# Fitting a nanobody to a bacterial epimerase

The starting design is a 113-residue nanobody that sets its three CDR loops and part of its framework against the non-hydrolyzing UDP-N-acetylglucosamine 2-epimerase of *Pseudomonas amygdali* pv. *photiniae*. All structures and binding effects here are computed, not measured.

Target sequence: MLLRGALKAREEIMAGQQPRMKVLSIFGTRPEAIKMAPLVRALAAEPGIDSRICITGQHQSMLQQVLDMFELKADYSLDVMRPDQTLNSLTAALYAAIDPILDEMKPDRVLVHGDTTSAMVAAMSAFHRRIPHRPRRSRFAHR

Starting nanobody: DVQLQASGGGSVQAGGSLRLSCVASQNLSDEALLGWYRQVPGSQRERVALILDDTILYAGSVEGRFTISRDNAKNSIYLQMNNLKPEDSAVYYCRAVLWGEYWGQGTQVTVSS

This is the structural model for those sequences.
């Protein structure tokens, strides 16, 4: 079911039909992936949603194991981690890798969770491209 | 666990309106995928409307006639259904997905010609 929903959405794009909602989920760690997996799985199952997954973490095989458990596949796997990397050099590498994905896909929303460098850079990259990237609190004017 | 309570169904003539409500037992984070689905006996459950924060998706058959909305202060989601047609008759279920998947118990909508 999950795989069929994702395939149907892609088939509609290939047939010239535009998806009504394009969502990019970005995971940096196993805990992030585990927390977001039910949501991402539900998005992938919807025929009108083009749901894609980008993984950014250094142990991508472990992240892929979590995705496999939920019958999900990464659409983008960033190779940005290096030994002895500073947080600033990681930040620069993440911007360089994420920005082209946002340009190509043009998602309507980016989903991230947590406070890792990957989550922060993903949110900021979406912000710079004016893409909604996290839920807003509901009580003030930004609604 | 989150529990969802759906209400607002009833009988109405074609062209009429109904407003469905779904109240959650706890806070529905803006991160949650919220939605309404419907099912006619003998058929699979059909997606009617979804909302993820402020991004909304409608089934083509209801677009322009139905409006999904949320009120975070009341832990509620709504479905305003206008210009109802007999083919809209179904049991309507609300759904919330975040850390798990939760469904309301359903509310019957019957549209007579």
């Amino acid at each position: 079911m999950l795989l069929r929903g994702a395939l149907k959405a892609r088939e509609e794009i290939m047939a010239g039909q535009q998806p009504r909602m394009k969502v990019l989920s970005i995971f940096g760690t196993r805990p992030e992936a585990i927390k977001m997996a039910p949501l991402v799985r539900a998005l992938a199952a919807e025929p009108g949603i083009d749901s894609r997954i980008c993984i950014t973490g250094q142990h991508q095989s472990m992240l892929q194991q979590v995705l496999d458990m939920f019958e999900l596949k990464a659409d983008y796997s960033l190779d940005v981690m290096r030994p002895d990397q500073t947080l600033n050099s990681l930040t620069a590498a993440l911007y360089a890798a994420i920005d082209p994905i946002l340009d190509e896909m043009k998602p309507d929303r980016v989903l991230v969770h947590g406070d890792t460098t990957s989550a922060m850079v993903a949110a900021m990259s979406a912000f710079h491209r004016r893409i909604p990237h996290r839920p807003r609190r509901s009580r003030f004017a930004h609604r | 666990d989150v529990q969802l309570q759906a209400s607002g169904g009833g009988s109405v003539q074609a062209g009429g309106s109904l407003r469905l409500s779904c109240v959650a037992s706890q806070n529905l984070s803006d991160e949650a995928l919220l939605g309404w689905y419907r099912q006619v006996p003998g058929s699979q459950r059909e997606r009617v409307a979804l909302i993820l924060d402020d991004t909304i998706l409608y089934a083509g058959s209801v677009e322009g006639r139905f409006t999904i909305s949320r009120d975070n202060a009341k832990n509620s989601i709504y479905l305003q259904m206008n210009n109802l047609k007999p083919e809209d008759s179904a049991v309507y279920y609300c759904r919330a997905v975040l850390w798990g998947e939760y469904w309301g118990q359903g509310t019957q909508v019957t549209v007579s010609s």

With each chain numbered sequentially, the binder's Leu33 and Val97 rest on a target helix bearing Pro38, Ala42 and Leu43. Binder Tyr37, Arg47 and Arg95 engage target Glu46, while binder Asp53 pairs with target Arg109. Each variant is made from and compared with the working design, the best so far.

## L33Y

Leu33 in CDR1 touches target Ala42 and Leu43. True or false: L33Y leaves predicted binding about equal?

False; it is worse. Tyrosine keeps both contacts, reaches target Leu39 and hydrogen-bonds to Glu46, but the binder shifts, suggesting that the ring fits awkwardly.

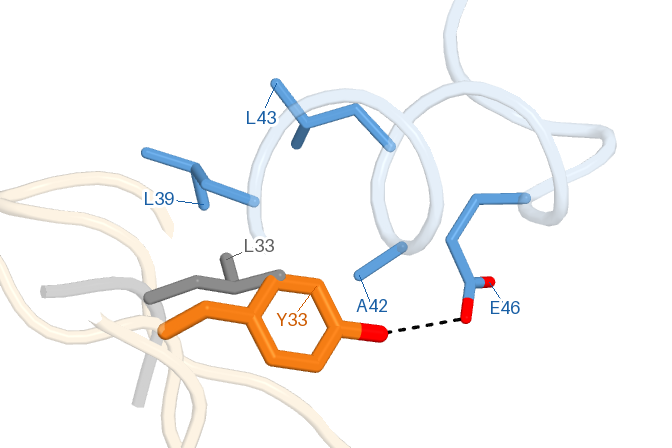
L33Y, with the old side chain gray, the new one orange, and target Leu39, Ala42, Leu43 and Glu46 blue. Each close-up shows one of several predicted models, with close polar atoms joined by dashes; the text counts only contacts that most of the models share.

## V97Y

Val97 in CDR3 sits against target Pro38 and Ala42. What is the predicted consequence of V97Y?

Greatly reduced binding, with no reliable placement of the nanobody. There is probably too little room against the helix for tyrosine.

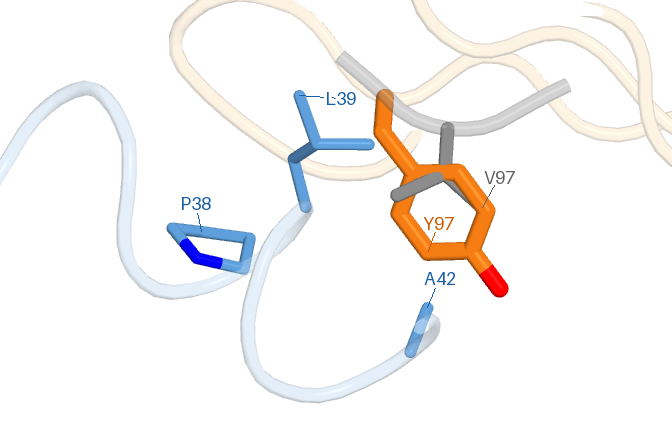
V97Y beside target Pro38, Leu39 and Ala42.

## D30M/L33F/L57V

In CDR1, Asp30 touches target Pro135, and Leu33 touches Ala42 and Leu43. CDR2's Leu57 meets target Arg20, Gly48 and Ile49. Is predicted binding better, worse or the same with all three replaced?

Far worse, and no dependable pose emerges. A ring at 33 may again fit poorly, but no substitution is tested alone.

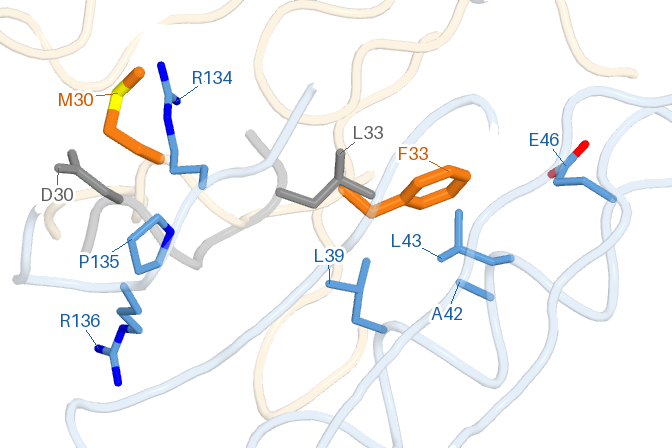
L33F and D30M with target Leu39, Ala42, Leu43 and Pro135.

## L50F/L98I

CDR2's Leu50 lies against target Glu46, while CDR3's Leu98 grazes target Lys35, Pro38 and Leu39. Is this variant expected to bind better?

No, worse. Phe50 adds target Ile49, but the binder moves and CDR1 loses target Pro135. The bulkier ring may cause the shift, though Ile98 could also contribute.

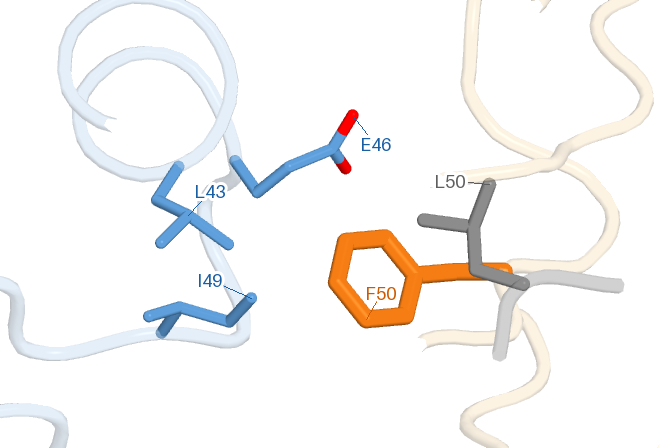
L50F near target Leu43, Glu46 and Ile49.

## L98W/E101D

In CDR3, Leu98 skims the target helix and Glu101 has no lasting contact. Does this pair weaken or strengthen the modelled grip?

It strengthens it, and the variant becomes the working design. Trp98 brushes the same residues and Asp101 stays free, so the contacts do not explain the gain.

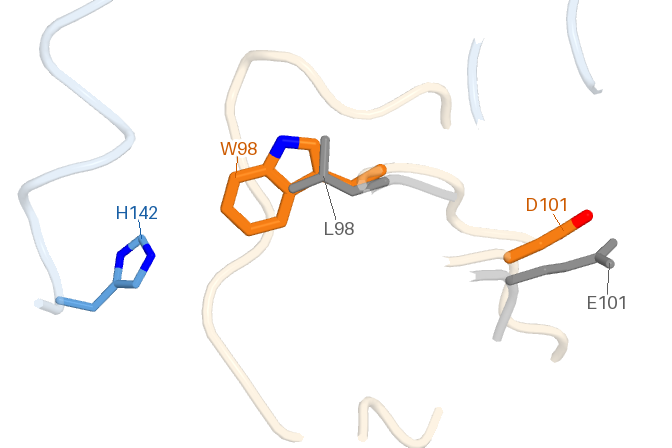
L98W and E101D with target His142.

## E31M

CDR1's Glu31 now rests on target Arg134. Does E31M raise, lower or preserve predicted binding?

It roughly preserves it, and Glu31 stays. Methionine only grazes target Arg139. In a shifted pose, binder Leu52 picks up target Leu43 as binder Leu33 loses it, so gains and losses may cancel.

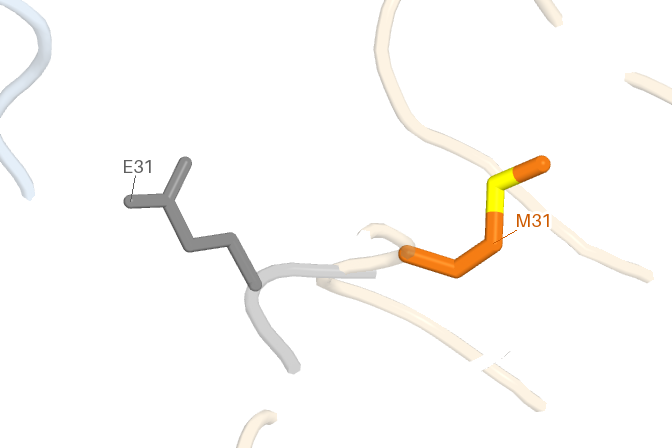
E31M, with the old binder laid onto the new pose.

## W98E

Binder Trp98 lightly touches target Lys35, Pro38 and Leu39. True or false: the W98E variant and the working design are predicted to bind about equally?

False; the variant does worse. Glutamate makes the same faint contacts, but its charge may suit the nonpolar proline and leucine poorly.

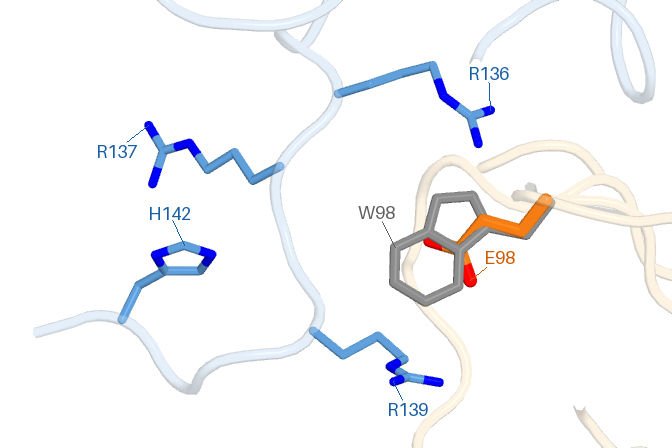
W98E with target Arg136, Arg137, Arg139 and His142.

## W98Y

The same Trp98, at the edge of the target helix, becomes tyrosine. What happens to computed binding?

It is essentially unaltered, so Trp98 remains. Tyr98 settles against target Leu39 with a backbone-to-backbone hydrogen bond, while binder Asp54 loses a salt bridge to target Arg109. Either aromatic side chain seems acceptable.

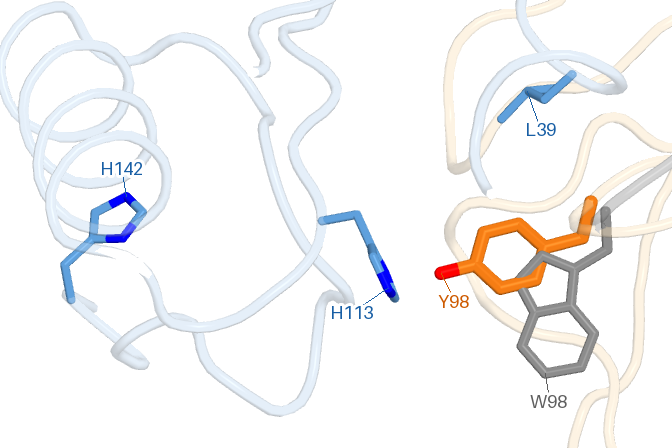
W98Y with target Leu39, His113 and His142.

## L50P/D53T/R95T

In CDR2, Leu50 touches target Glu46 and Asp53 forms a salt bridge with target Arg109. CDR3's Arg95 now only brushes target Ala42 and Glu46. Is the variant predicted to bind better, worse or the same?

Far worse, with no trustworthy pose. Proline may distort the backbone, and two charges disappear, but these effects cannot be separated here.

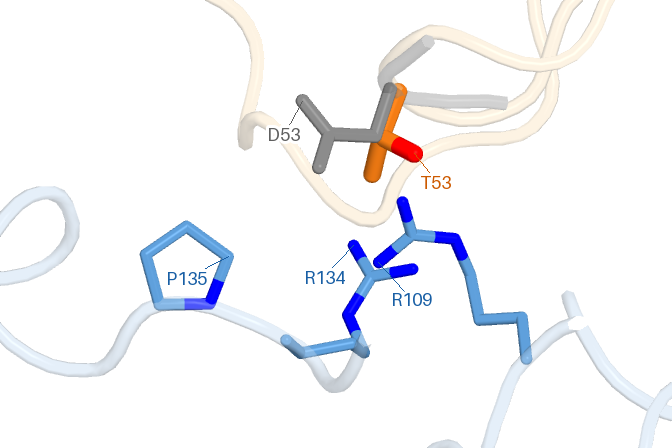
D53T, laid onto the earlier pose, with target Arg109, Arg134 and Pro135.

## L28I/T55Q/W99E

CDR1's Leu28 has no stable contact, CDR2's Thr55 touches target Met21, and CDR3's Trp99 lies on target Lys35 and His113. Do these substitutions improve predicted binding?

Yes, and all three are carried forward. Ile28 stays free, Gln55 keeps Met21, and Glu99 keeps Lys35. Attraction between glutamate and lysine could help, although no variant isolates it.

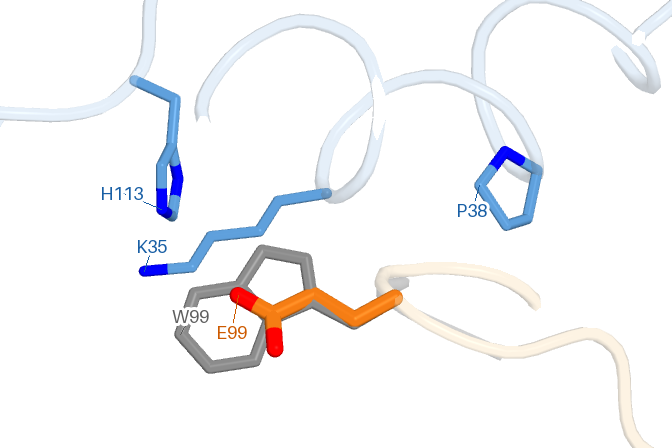
W99E beside target Lys35, Pro38 and His113.

## L50V

Binder Leu50 leans on target Glu46. Does valine weaken or strengthen the expected grip?

Neither; it is essentially unchanged, and Leu50 stays. Valine scarcely reaches Glu46, but binder Tyr37 closes against that residue, perhaps compensating.

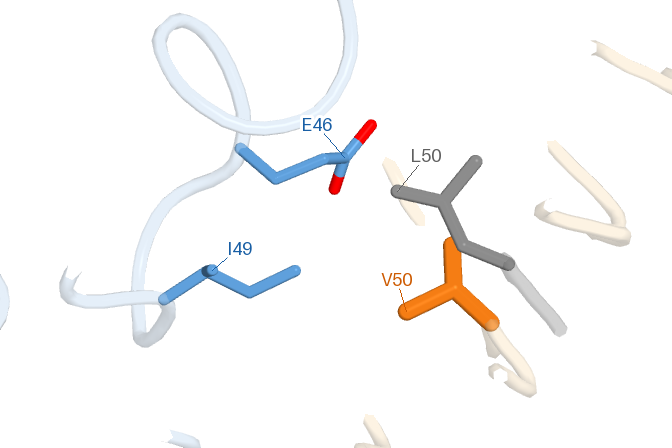
L50V near target Glu46 and Ile49.

## S29W

Ser29 in CDR1 has no persistent target contact. Does S29W raise, lower or preserve modelled binding?

It preserves it, and the working design stands. Tryptophan finds no steady partner either, which probably explains why its bulk matters little.

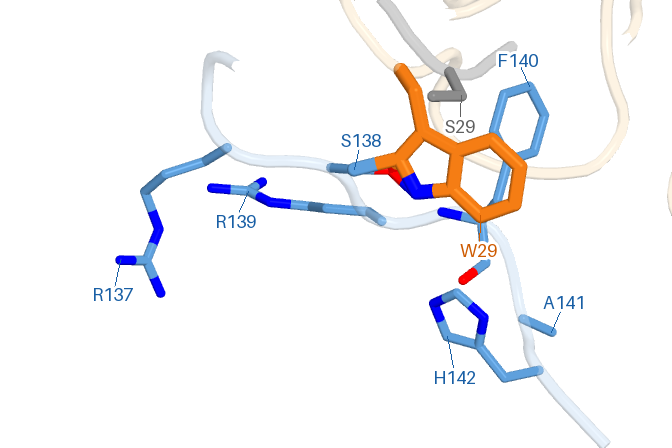
S29W with target residues Arg137 through His142.

## E31I

Binder Glu31 still rests on target Arg134. True or false: isoleucine here leaves predicted binding about equal?

False; it is better, and E31I joins the working design. Ile31 hardly touches Arg134, but binder Ala32 and Leu52 gain target Leu39 and Leu43 respectively, and binder Gln55 hydrogen-bonds to target Arg109. Methionine brought no gain in an earlier design, so isoleucine's branched shape may matter more than removing the charge.

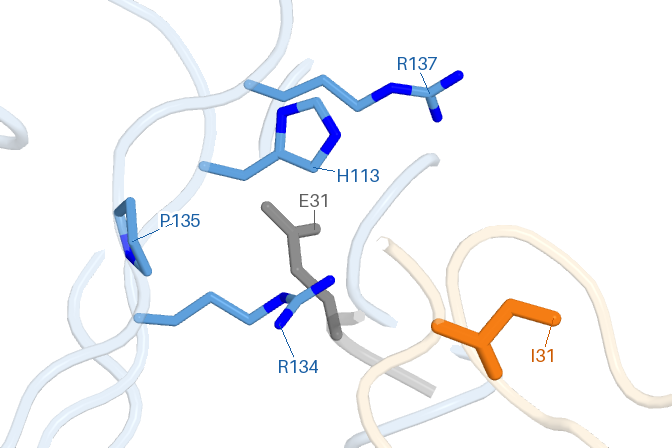
E31I with target His113, Arg134, Pro135 and Arg137.

## L52N/D53F

In CDR2, Leu52 contacts target Val23, Leu43 and Arg109, while Asp53 forms salt bridges with target Arg109 and Arg134. What does replacing both do to predicted binding?

It reduces it sharply. The pose shifts, Asn52 meets target Ile49, and Phe53 covers Leu52's former partners plus target Met21 and Leu111. That packing apparently cannot repay the lost salt bridges and leucine.

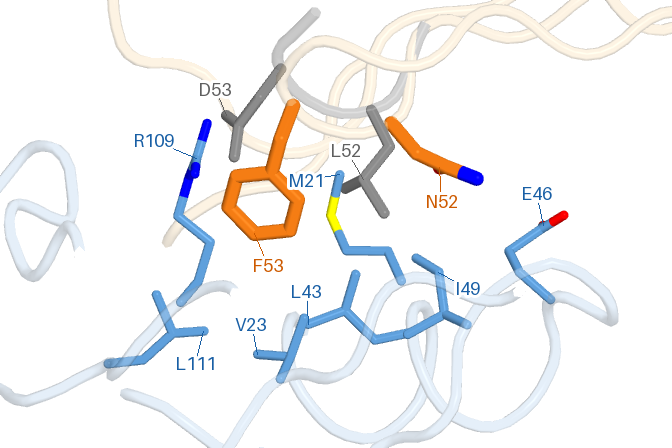
L52N/D53F, with the old binder laid onto the new pose, near target Met21, Val23, Leu43 and Arg109.

## R95L

Binder Arg95 makes only glancing contact with target Ala42 and Glu46. Is R95L better, worse or the same for predicted binding?

Far worse. Leu95 has no steady contact, and binder Trp98 and Glu99 lose target His113, with Glu99 also leaving Lys35. Arginine may hold CDR3 in shape or offset the charge of Glu46.

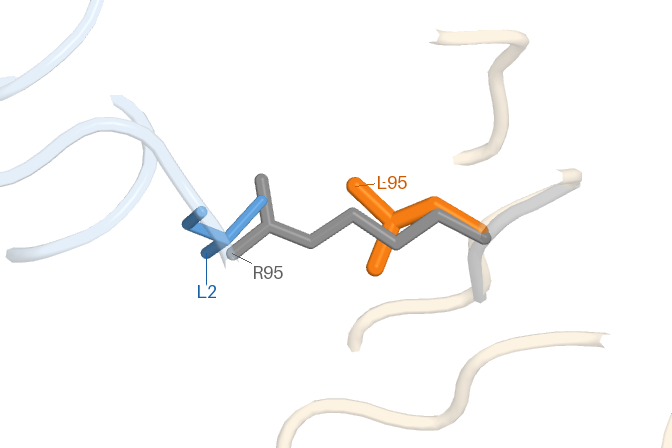
R95L, with the old binder laid onto the new pose and target Leu2 drawn.

## L28I/E31I/T55Q/L98W/W99E/E101D

The best design carries these six substitutions and is predicted to bind far better than the start, with a confidently modelled interface.

Final nanobody: DVQLQASGGGSVQAGGSLRLSCVASQNISDIALLGWYRQVPGSQRERVALILDDQILYAGSVEGRFTISRDNAKNSIYLQMNNLKPEDSAVYYCRAVWEGDYWGQGTQVTVSS

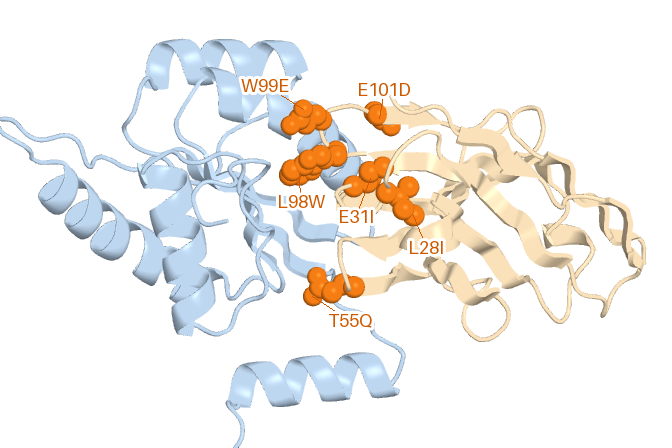
The final complex, with the target pale blue, the binder pale orange and the substituted side chains as orange spheres.

## What this target wants from a binder

The predictions favor aliphatic side chains at binder positions 33, 52 and 97, covering target Val23, Pro38, Leu39, Ala42 and Leu43. Around that patch they favor complementary polar groups: binder Tyr37 and Arg47 for target Glu46; binder Asp53, Asp54 and Gln55 for target Arg109; and binder Glu99 by target Lys35 and His113. They also favor isoleucine at binder position 31, arginine at 95 and an aromatic residue at 98, even where direct contact is light.

They argue against tyrosine at 33 or 97, glutamate at 98, leucine at 95, and giving up Leu52 and Asp53 together. Extra bulk at 50 is suspect, though untested alone, and added contacts do not by themselves mean better predicted binding.